# Shaping a nanobody against a DUF4265 protein

The target is a DUF4265 domain-containing protein from Gammaproteobacteria.

Target sequence: MNQSGDEMTRHQRIVFRLERDEDGYPPSDYERLWAKPLPGGNYLIDNIPFFVMGISAGDEVSVRNEDGELIFDRLIKRSGASTFRLIPVDPSDSEKFRADFEALGCSVECHRRLGLIAASVPEFAPIQPFLDYLVEGQEKGVFDVEEGALRHELAV

Starting nanobody, numbered sequentially along its chain: QVQLVESGGGLVQAGGSLRLSCAASGFNSNIKNMNWFRRAPGKEREFVAAINLVLGLLFYTDSVQGRFTISRDHAKNTVSLQMNSLRPEDTAVYYCAALEVSGRRAEVYWGQGTRVTVSA

Predicted starting complex, target first:
Amino acid sequence: MNQSGDEMTRHQRIVFRLERDEDGYPPSDYERLWAKPLPGGNYLIDNIPFFVMGISAGDEVSVRNEDGELIFDRLIKRSGASTFRLIPVDPSDSEKFRADFEALGCSVECHRRLGLIAASVPEFAPIQPFLDYLVEGQEKGVFDVEEGALRHELAV
Amino acid sequence: QVQLVESGGGLVQAGGSLRLSCAASGFNSNIKNMNWFRRAPGKEREFVAAINLVLGLLFYTDSVQGRFTISRDHAKNTVSLQMNSLRPEDTAVYYCAALEVSGRRAEVYWGQGTRVTVSA
Repeated sequence: MNQSGDEMTRHQRIVFRLERDEDGYPPSDYERLWAKPLPGGNYLIDNIPFFVMGISAGDEVSVRNEDGELIFDRLIKRSGASTFRLIPVDPSDSEKFRADFEALGCSVECHRRLGLIAASVPEFAPIQPFLDYLVEGQEKGVFDVEEGALRHELAV
Repeated sequence: QVQLVESGGGLVQAGGSLRLSCAASGFNSNIKNMNWFRRAPGKEREFVAAINLVLGLLFYTDSVQGRFTISRDHAKNTVSLQMNSLRPEDTAVYYCAALEVSGRRAEVYWGQGTRVTVSA
């Protein structure tokens, strides 16, 4: 049951329209992300996107209200978190990869139906150890990787 | 609850060495990394070095590779940055940072910083 505003965390769902490629990926037209309201009417994204491109946890976004739904309007301020998605080749490895990401200092969420792992590399975590892990896993053929948003500077 | 206190900064001539220390208290098992960052006058904060506390992995920004060494003393609950072959470009306030990660949430804790000045 909802409580008074003193202890209640207000989260809203923001709807992001997805562009599907010719193969039908991602497998949905929309993704809904949790967000916390900010003074002034913008929102902070409060979970890790599985499909949306160019959005990370902690981003500040604006919205448009359409018939009671909050629709993503514009990215206002980028957080420093980078976002990646992984699909394990063998779904039974998902918990191992989740544990490895957490040990490397990444936040994670799992999409249980699709076996997809969404990982956020926090702004102040070094990204290179995570990238090395990703390169190794791809070379071994144990998962496929998608870069959702890259906010860290790379050393090349 | 996590508290970090840096020490060991100072004035040193180019080519010299300094050892920074970060004393940590209030740690929990969700602290995954200890980092050093620095902020030079007029510049944004930049990553210097990290030690992953779970896997023991060490990482350095390119400009300090081979000159700086991050290390951990488990008994004293400290992380150190040995800085050798210092250059005037290393002049900055150096910050210790601890990264806490639990599930989908991440938080960072900062020390107050210690000033390093490298004279030509």

Every effect on binding described here is estimated from computed structures, and none has been tested by experiment.

## The CDR3 loop and its neighbors

What happens when the binder trades two CDR3 arginines in R104D + R105H? Predicted affinity falls, so the starting design remains the reference, the best design so far. Both arginines form salt bridges with target D46, and R104 also reaches target S107 and E109. The variant cannot be placed reliably, but an aspartate plausibly suits this acidic neighborhood poorly.

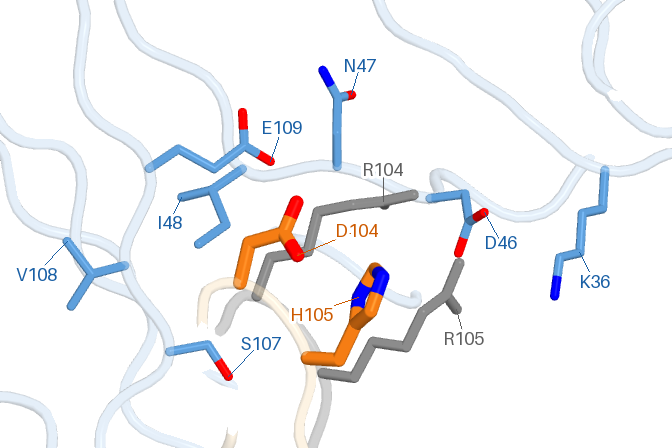
R104D + R105H near target K36, D46, S107 and E109, with old side chains gray, new ones orange and target residues blue. In every panel, a dashed line is a polar contact in that particular model; the text goes by what most predictions agree on, which may be fewer bonds.

How do two serines fare, N33S + V54S, in CDR1 and CDR2? They lower predicted affinity. In the reference, binder V54 rests against target A103, while N33 only grazes target L104, A125 and P126. Losing the valine's nonpolar contact could matter, although the new arrangement is too uncertain to show it.

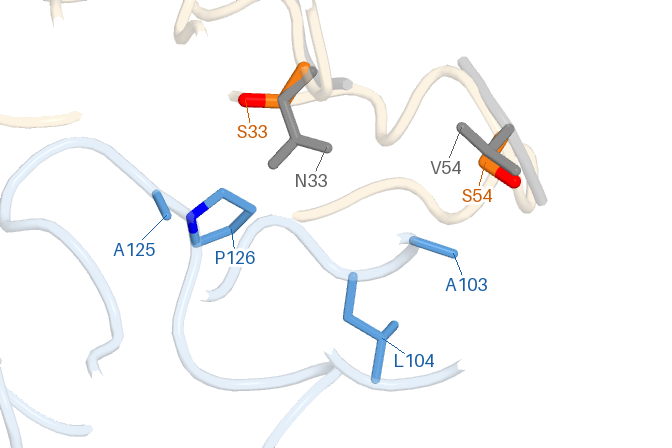
N33S + V54S beside target A103, L104, A125 and P126.

What does added bulk do in F59W + G103Y + A106L? Predicted affinity drops. Before the swaps, binder F59 lies against target Q128 and P129, A106 meets target P122, and G103 shares a backbone hydrogen bond with target V108. Larger side chains may crowd these close approaches, but no dependable binding pose emerges to identify a culprit.

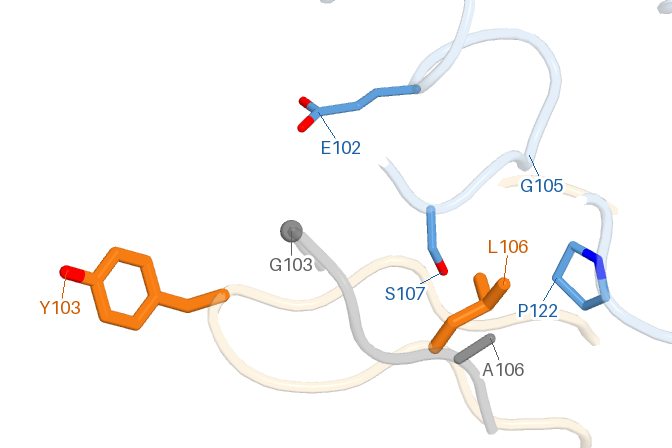
G103Y + A106L laid onto the reference pose, near target G105, S107 and P122.

Where does N52I + R104N + A106Q take the design? This step lowers predicted affinity. Isoleucine cannot make the side-chain hydrogen bond from binder N52 to the backbone of target A103, and asparagine cannot keep R104's salt bridge to target D46. Glutamine also replaces a small nonpolar neighbor of target P122. What the new residues touch is unresolved.

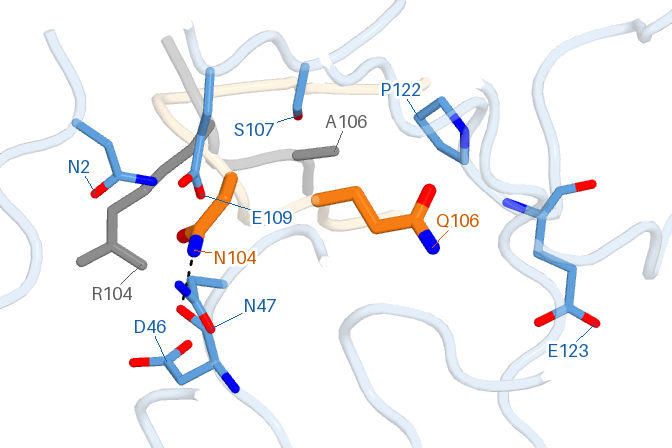
R104N + A106Q with target D46, S107, E109 and P122.

And what of N52Y + R104T + R105H? Predicted affinity rises, and all three swaps enter the reference. Binder Y52 exchanges the hydrogen bond to target A103 for contact with target L104 and P129. T104 hydrogen bonds to target D46 without a salt bridge, and H105 only brushes the target. Its mostly neutral ring may ease the repulsion between R105 and target K36, though no swap can be credited alone.

Nearby, binder V101 gains contact with target S107, G103 moves its backbone bond from target V108 to S107, and binder N35 loses its bond to target F124.

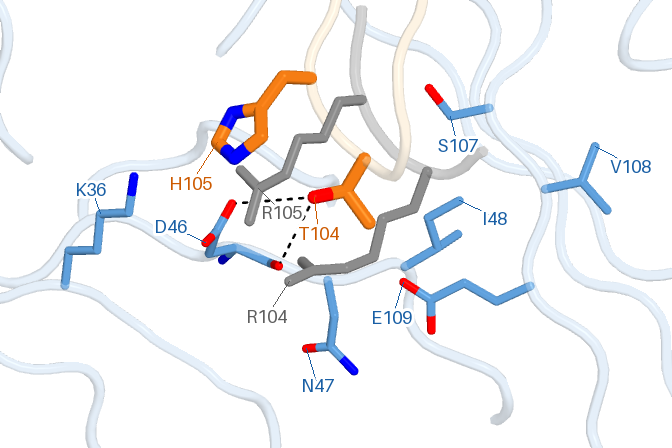
R104T + R105H among target K36, D46, S107 and E109.

## Around the target's prolines

How does the design respond to L99K + H105Y? Predicted affinity falls sharply. Binder L99 sits against target P122, whereas H105 makes only glancing contact with target K36, D46 and S107. The variant's placement is uncertain, but putting a charge against a nonpolar proline ring is a plausible cost.

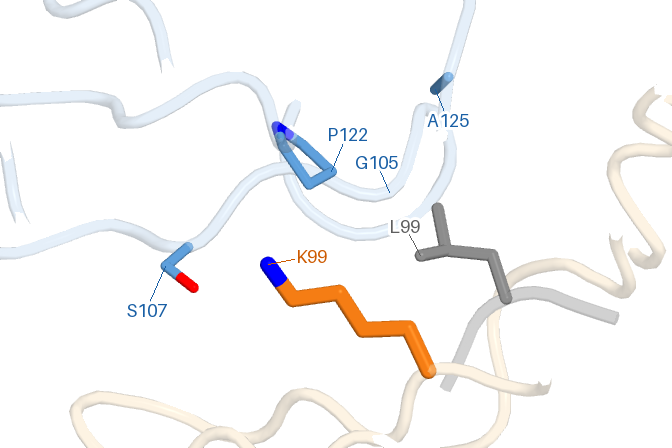
L99K near target G105, S107, P122 and A125.

What follows from L57M + H105N? The result is a large fall in predicted affinity. Binder L57 merely skims target L104 and P129, H105 is just as lightly engaged, and the variant has no trustworthy pose. These contacts do not explain so large a loss.

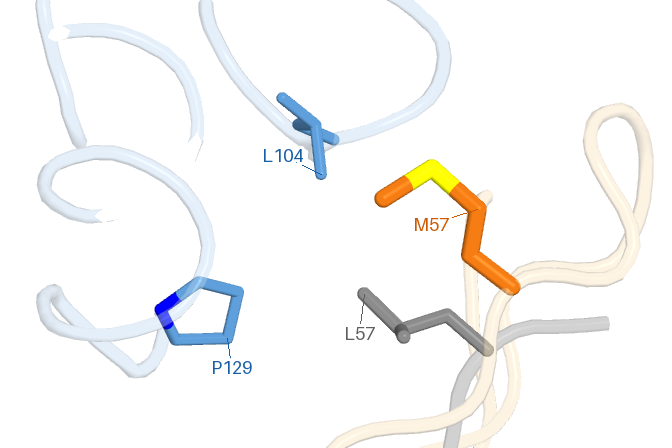
L57M beside target L104 and P129.

Suppose the swaps are Y52W + F59I + V101T: which way does the estimate move? Predicted affinity drops steeply. In the reference, binder Y52 covers target L104 and P129, F59 spans target P126, Q128 and P129, and V101 meets target G105 and S107. Changing the shape or polarity of all three may spoil the fit, though their new contacts cannot be read.

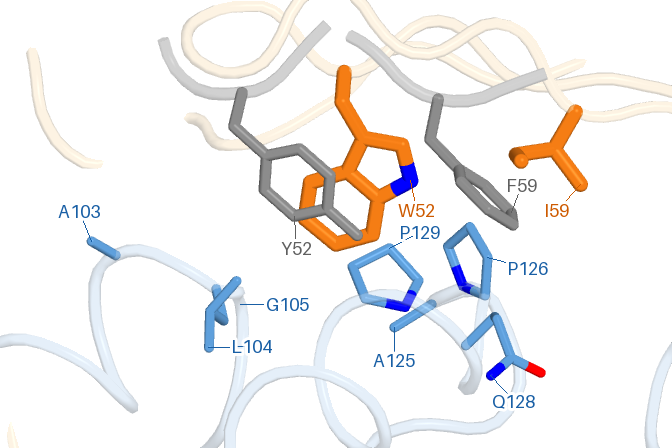
Y52W + F59I with target L104, P126, Q128 and P129.

What comes of N33I + Y52N, which returns position 52 to asparagine? Predicted affinity rises, making this the new reference. Where binder N33 hardly reaches target P126, I33 settles against both A125 and P126, a nonpolar match for a nonpolar surface. Binder N52 gives up the tyrosine's packing and recovers its hydrogen bond to the backbone of target A103. Either swap, or both, may account for the gain.

Elsewhere, binder N35 bonds to target F124 again and A50 meets target P126, while T104 loses its bond to target D46.

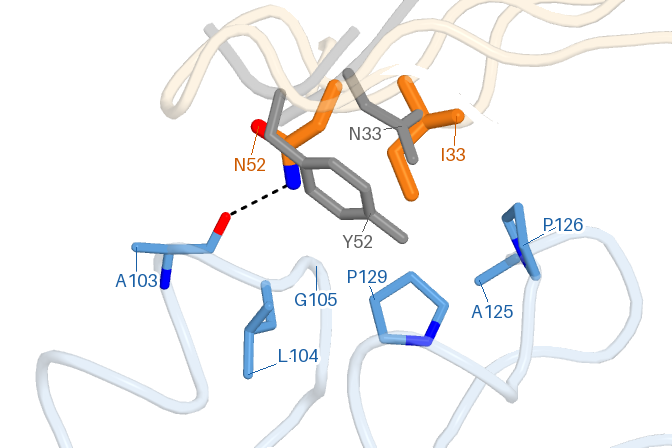
N33I + Y52N near target A103, L104, A125 and P126.

## The rim and the patch around target F124

Does L58I + S102G move the estimate? Predicted affinity holds about level, and the reference stays as it is. Neither binder position keeps a steady contact with the target before or after, which fits the lack of change.

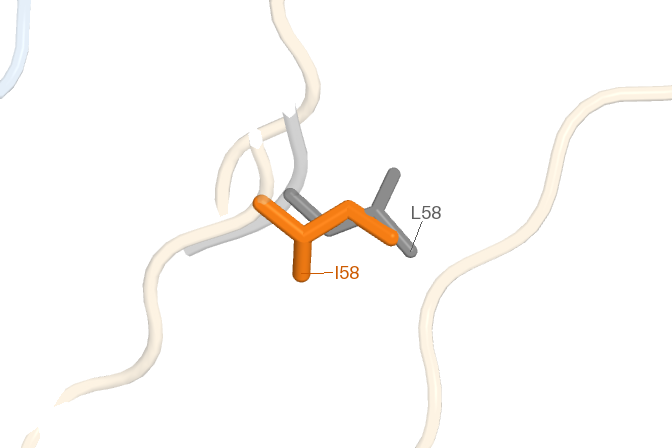
L58I, with no target residue close enough to be drawn.

How about V54W + V108I? Predicted affinity declines. Binder position 54 still touches target A103, and position 108 still touches target F124. The larger side chains find no new partners, but the contacts give no clear reason for the loss.

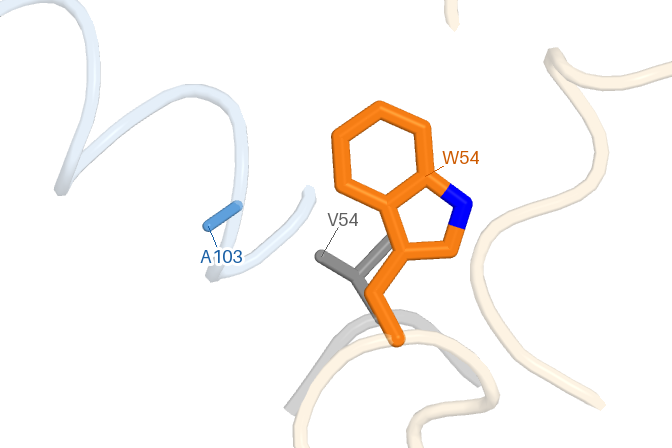
V54W next to target A103.

What do two aromatic rings bring in I33Y + V108F? They bring a steep fall in predicted affinity. Binder I33 fits against target A125 and P126, and binder V108 against target F124. The rings may be awkward to accommodate, but without a reliable model of the variant, that remains a guess.

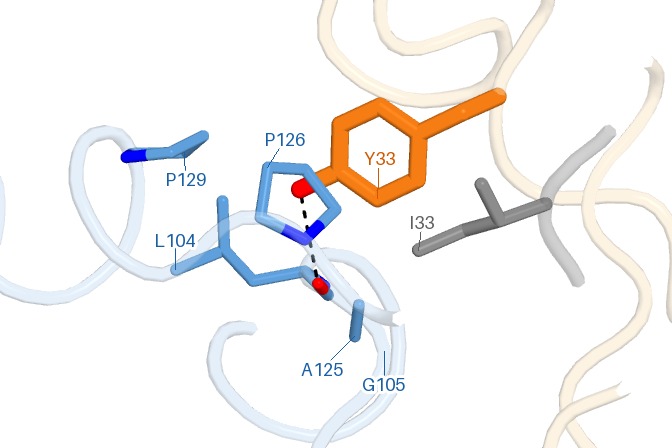
I33Y among target L104, A125, P126 and P129.

Which way does N35Y + L99N go? Predicted affinity falls a long way. The step removes the binder amide that bonds to the backbone of target F124, along with the leucine lying against target P122 and A125. The new pose is unsettled, and either the lost hydrogen bond or the lost nonpolar cover could contribute.

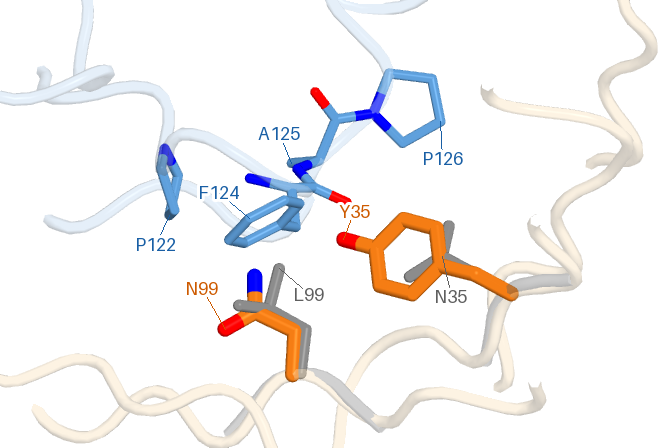
N35Y + L99N laid onto the reference pose, by target P122, F124, A125 and P126.

What is the effect of K32N + V108W? Predicted affinity goes down. Binder K32 scarcely meets target G105, whereas N32 hydrogen bonds to the backbone of target E102. Binder W108 keeps the contact with target F124, adds A125 and bonds to the backbone of target E123. Binder L57 also gains target P129, and L99 trades target A125 for G105. The added contacts leave the decline unexplained, a reminder that touching more of the target need not improve a design.

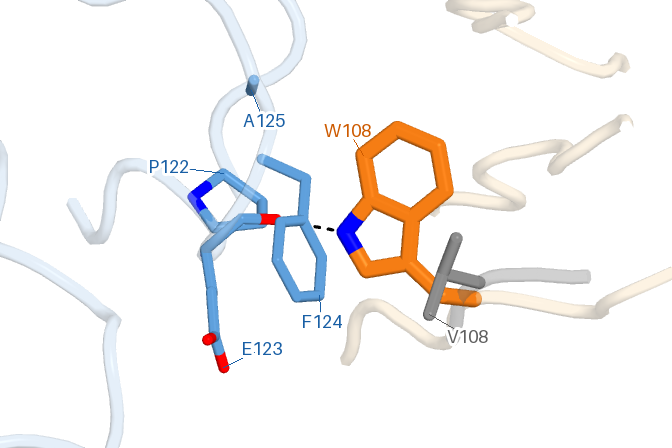
V108W beside target P122, E123, F124 and A125.

## The target's helix end and adjoining strand

What happens when serine and glycine change places in S102G + G103S? Predicted affinity rises, and the pair joins the reference. Binder G102 takes over the backbone hydrogen bond to target S107 from position 103, where the new serine touches the target only lightly. Binder T104 regains its bond to target D46 and nestles against it, leaving target E109. Binder L99 gains target F124, while I33 loses target P126.

Moving the flexible glycine may let the loop settle differently. Since S102G makes little difference alongside L58I, the gain probably needs G103S, alone or in this pairing.

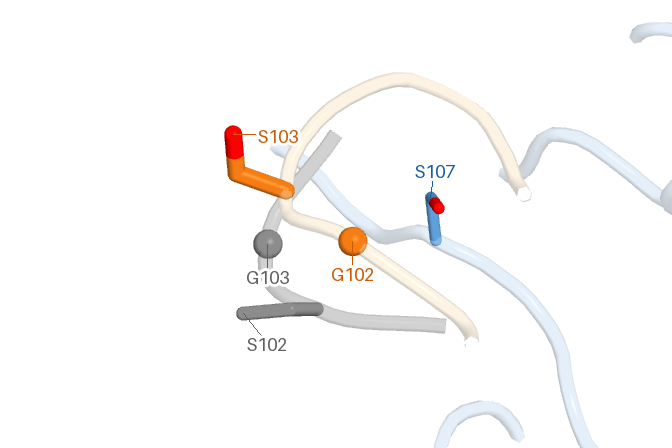
S102G + G103S next to target S107.

How does N52S + G102Y compare? Predicted affinity is far lower. Binder N52 now bonds to the backbones of target A103 and L104, but the shorter serine holds only A103. Binder Y102 keeps the backbone bond to target S107, yet T104 lets go of target D46 and F59 of target Q128. These losses may outweigh the new contacts from binder I33 to target L104 and from binder S103 to target V108.

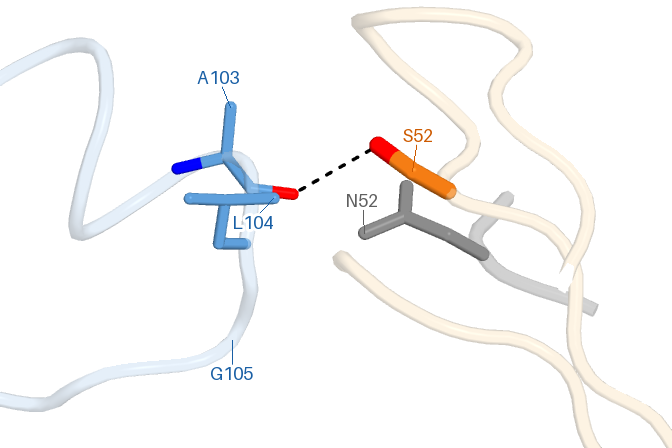
N52S near target A103, L104 and G105.

And what does N35P + L55F + G102T do? Predicted affinity falls heavily. Proline cannot donate binder N35's hydrogen bond to target F124 and only grazes that residue. Binder F55 keeps the leucine's partners, target A103 and L104, and T102 keeps the backbone bond to target S107. Binder T104 again parts from target D46, hinting that a side chain at 102 disturbs the loop, although neither step isolates that swap.

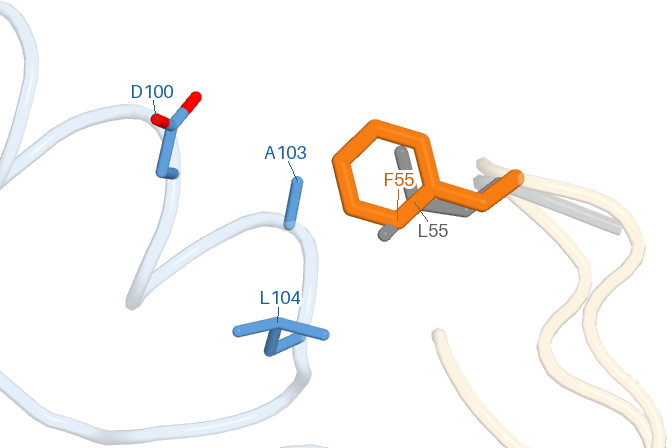
L55F beside target D100, A103 and L104.

## The whole interface

The best design overall carries N33I + S102G + G103S + R104T + R105H. Its predicted affinity is far above that of the starting nanobody, and its interface is modeled with confidence.

Final sequence: QVQLVESGGGLVQAGGSLRLSCAASGFNSNIKIMNWFRRAPGKEREFVAAINLVLGLLFYTDSVQGRFTISRDHAKNTVSLQMNSLRPEDTAVYYCAALEVGSTHAEVYWGQGTRVTVSA

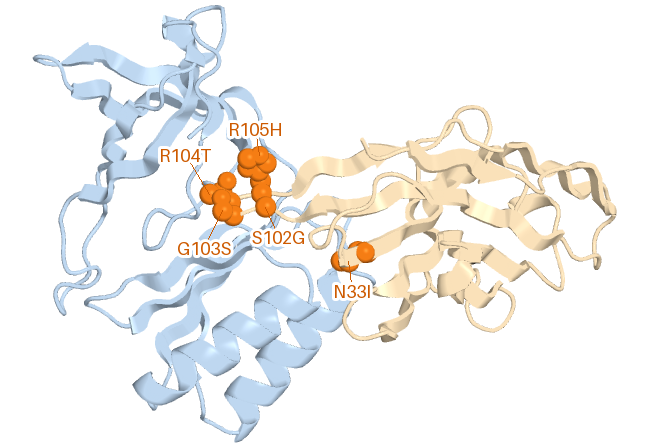
The final complex, with the target pale blue, the binder pale orange and the side chains that differ from the start as orange spheres.

So what does this target want from a binder? Every step combines swaps, so preferences at single positions are inferences. Along the target loop from P122 to Q128, the predictions favor nonpolar cover. Binder F37, L99, V108 and W110 surround target F124, while binder F47, A50 and F59 meet target P126. Binder L99 and A106 cover target P122, and isoleucine is favored nearby at binder position 33.

The predictions also favor compact hydrogen-bonding groups. Binder N35 reaches the backbone of target F124, and binder N52 reaches that of target A103 and L104, flanked by the binder's nonpolar V54 and L55. In CDR3, the favored run is G102, S103, T104 and H105, which offers backbone bonds to target S107 and a small neutral partner to target D46. The original salt bridges appear dispensable.

The predictions disfavor combinations that put charge or polarity at binder position 99, put an acid at 104, replace N35 or the new G102, or add bulk at 54, 106 or 108. On the whole, they favor keeping these close fits over enlarging the side chains that make them.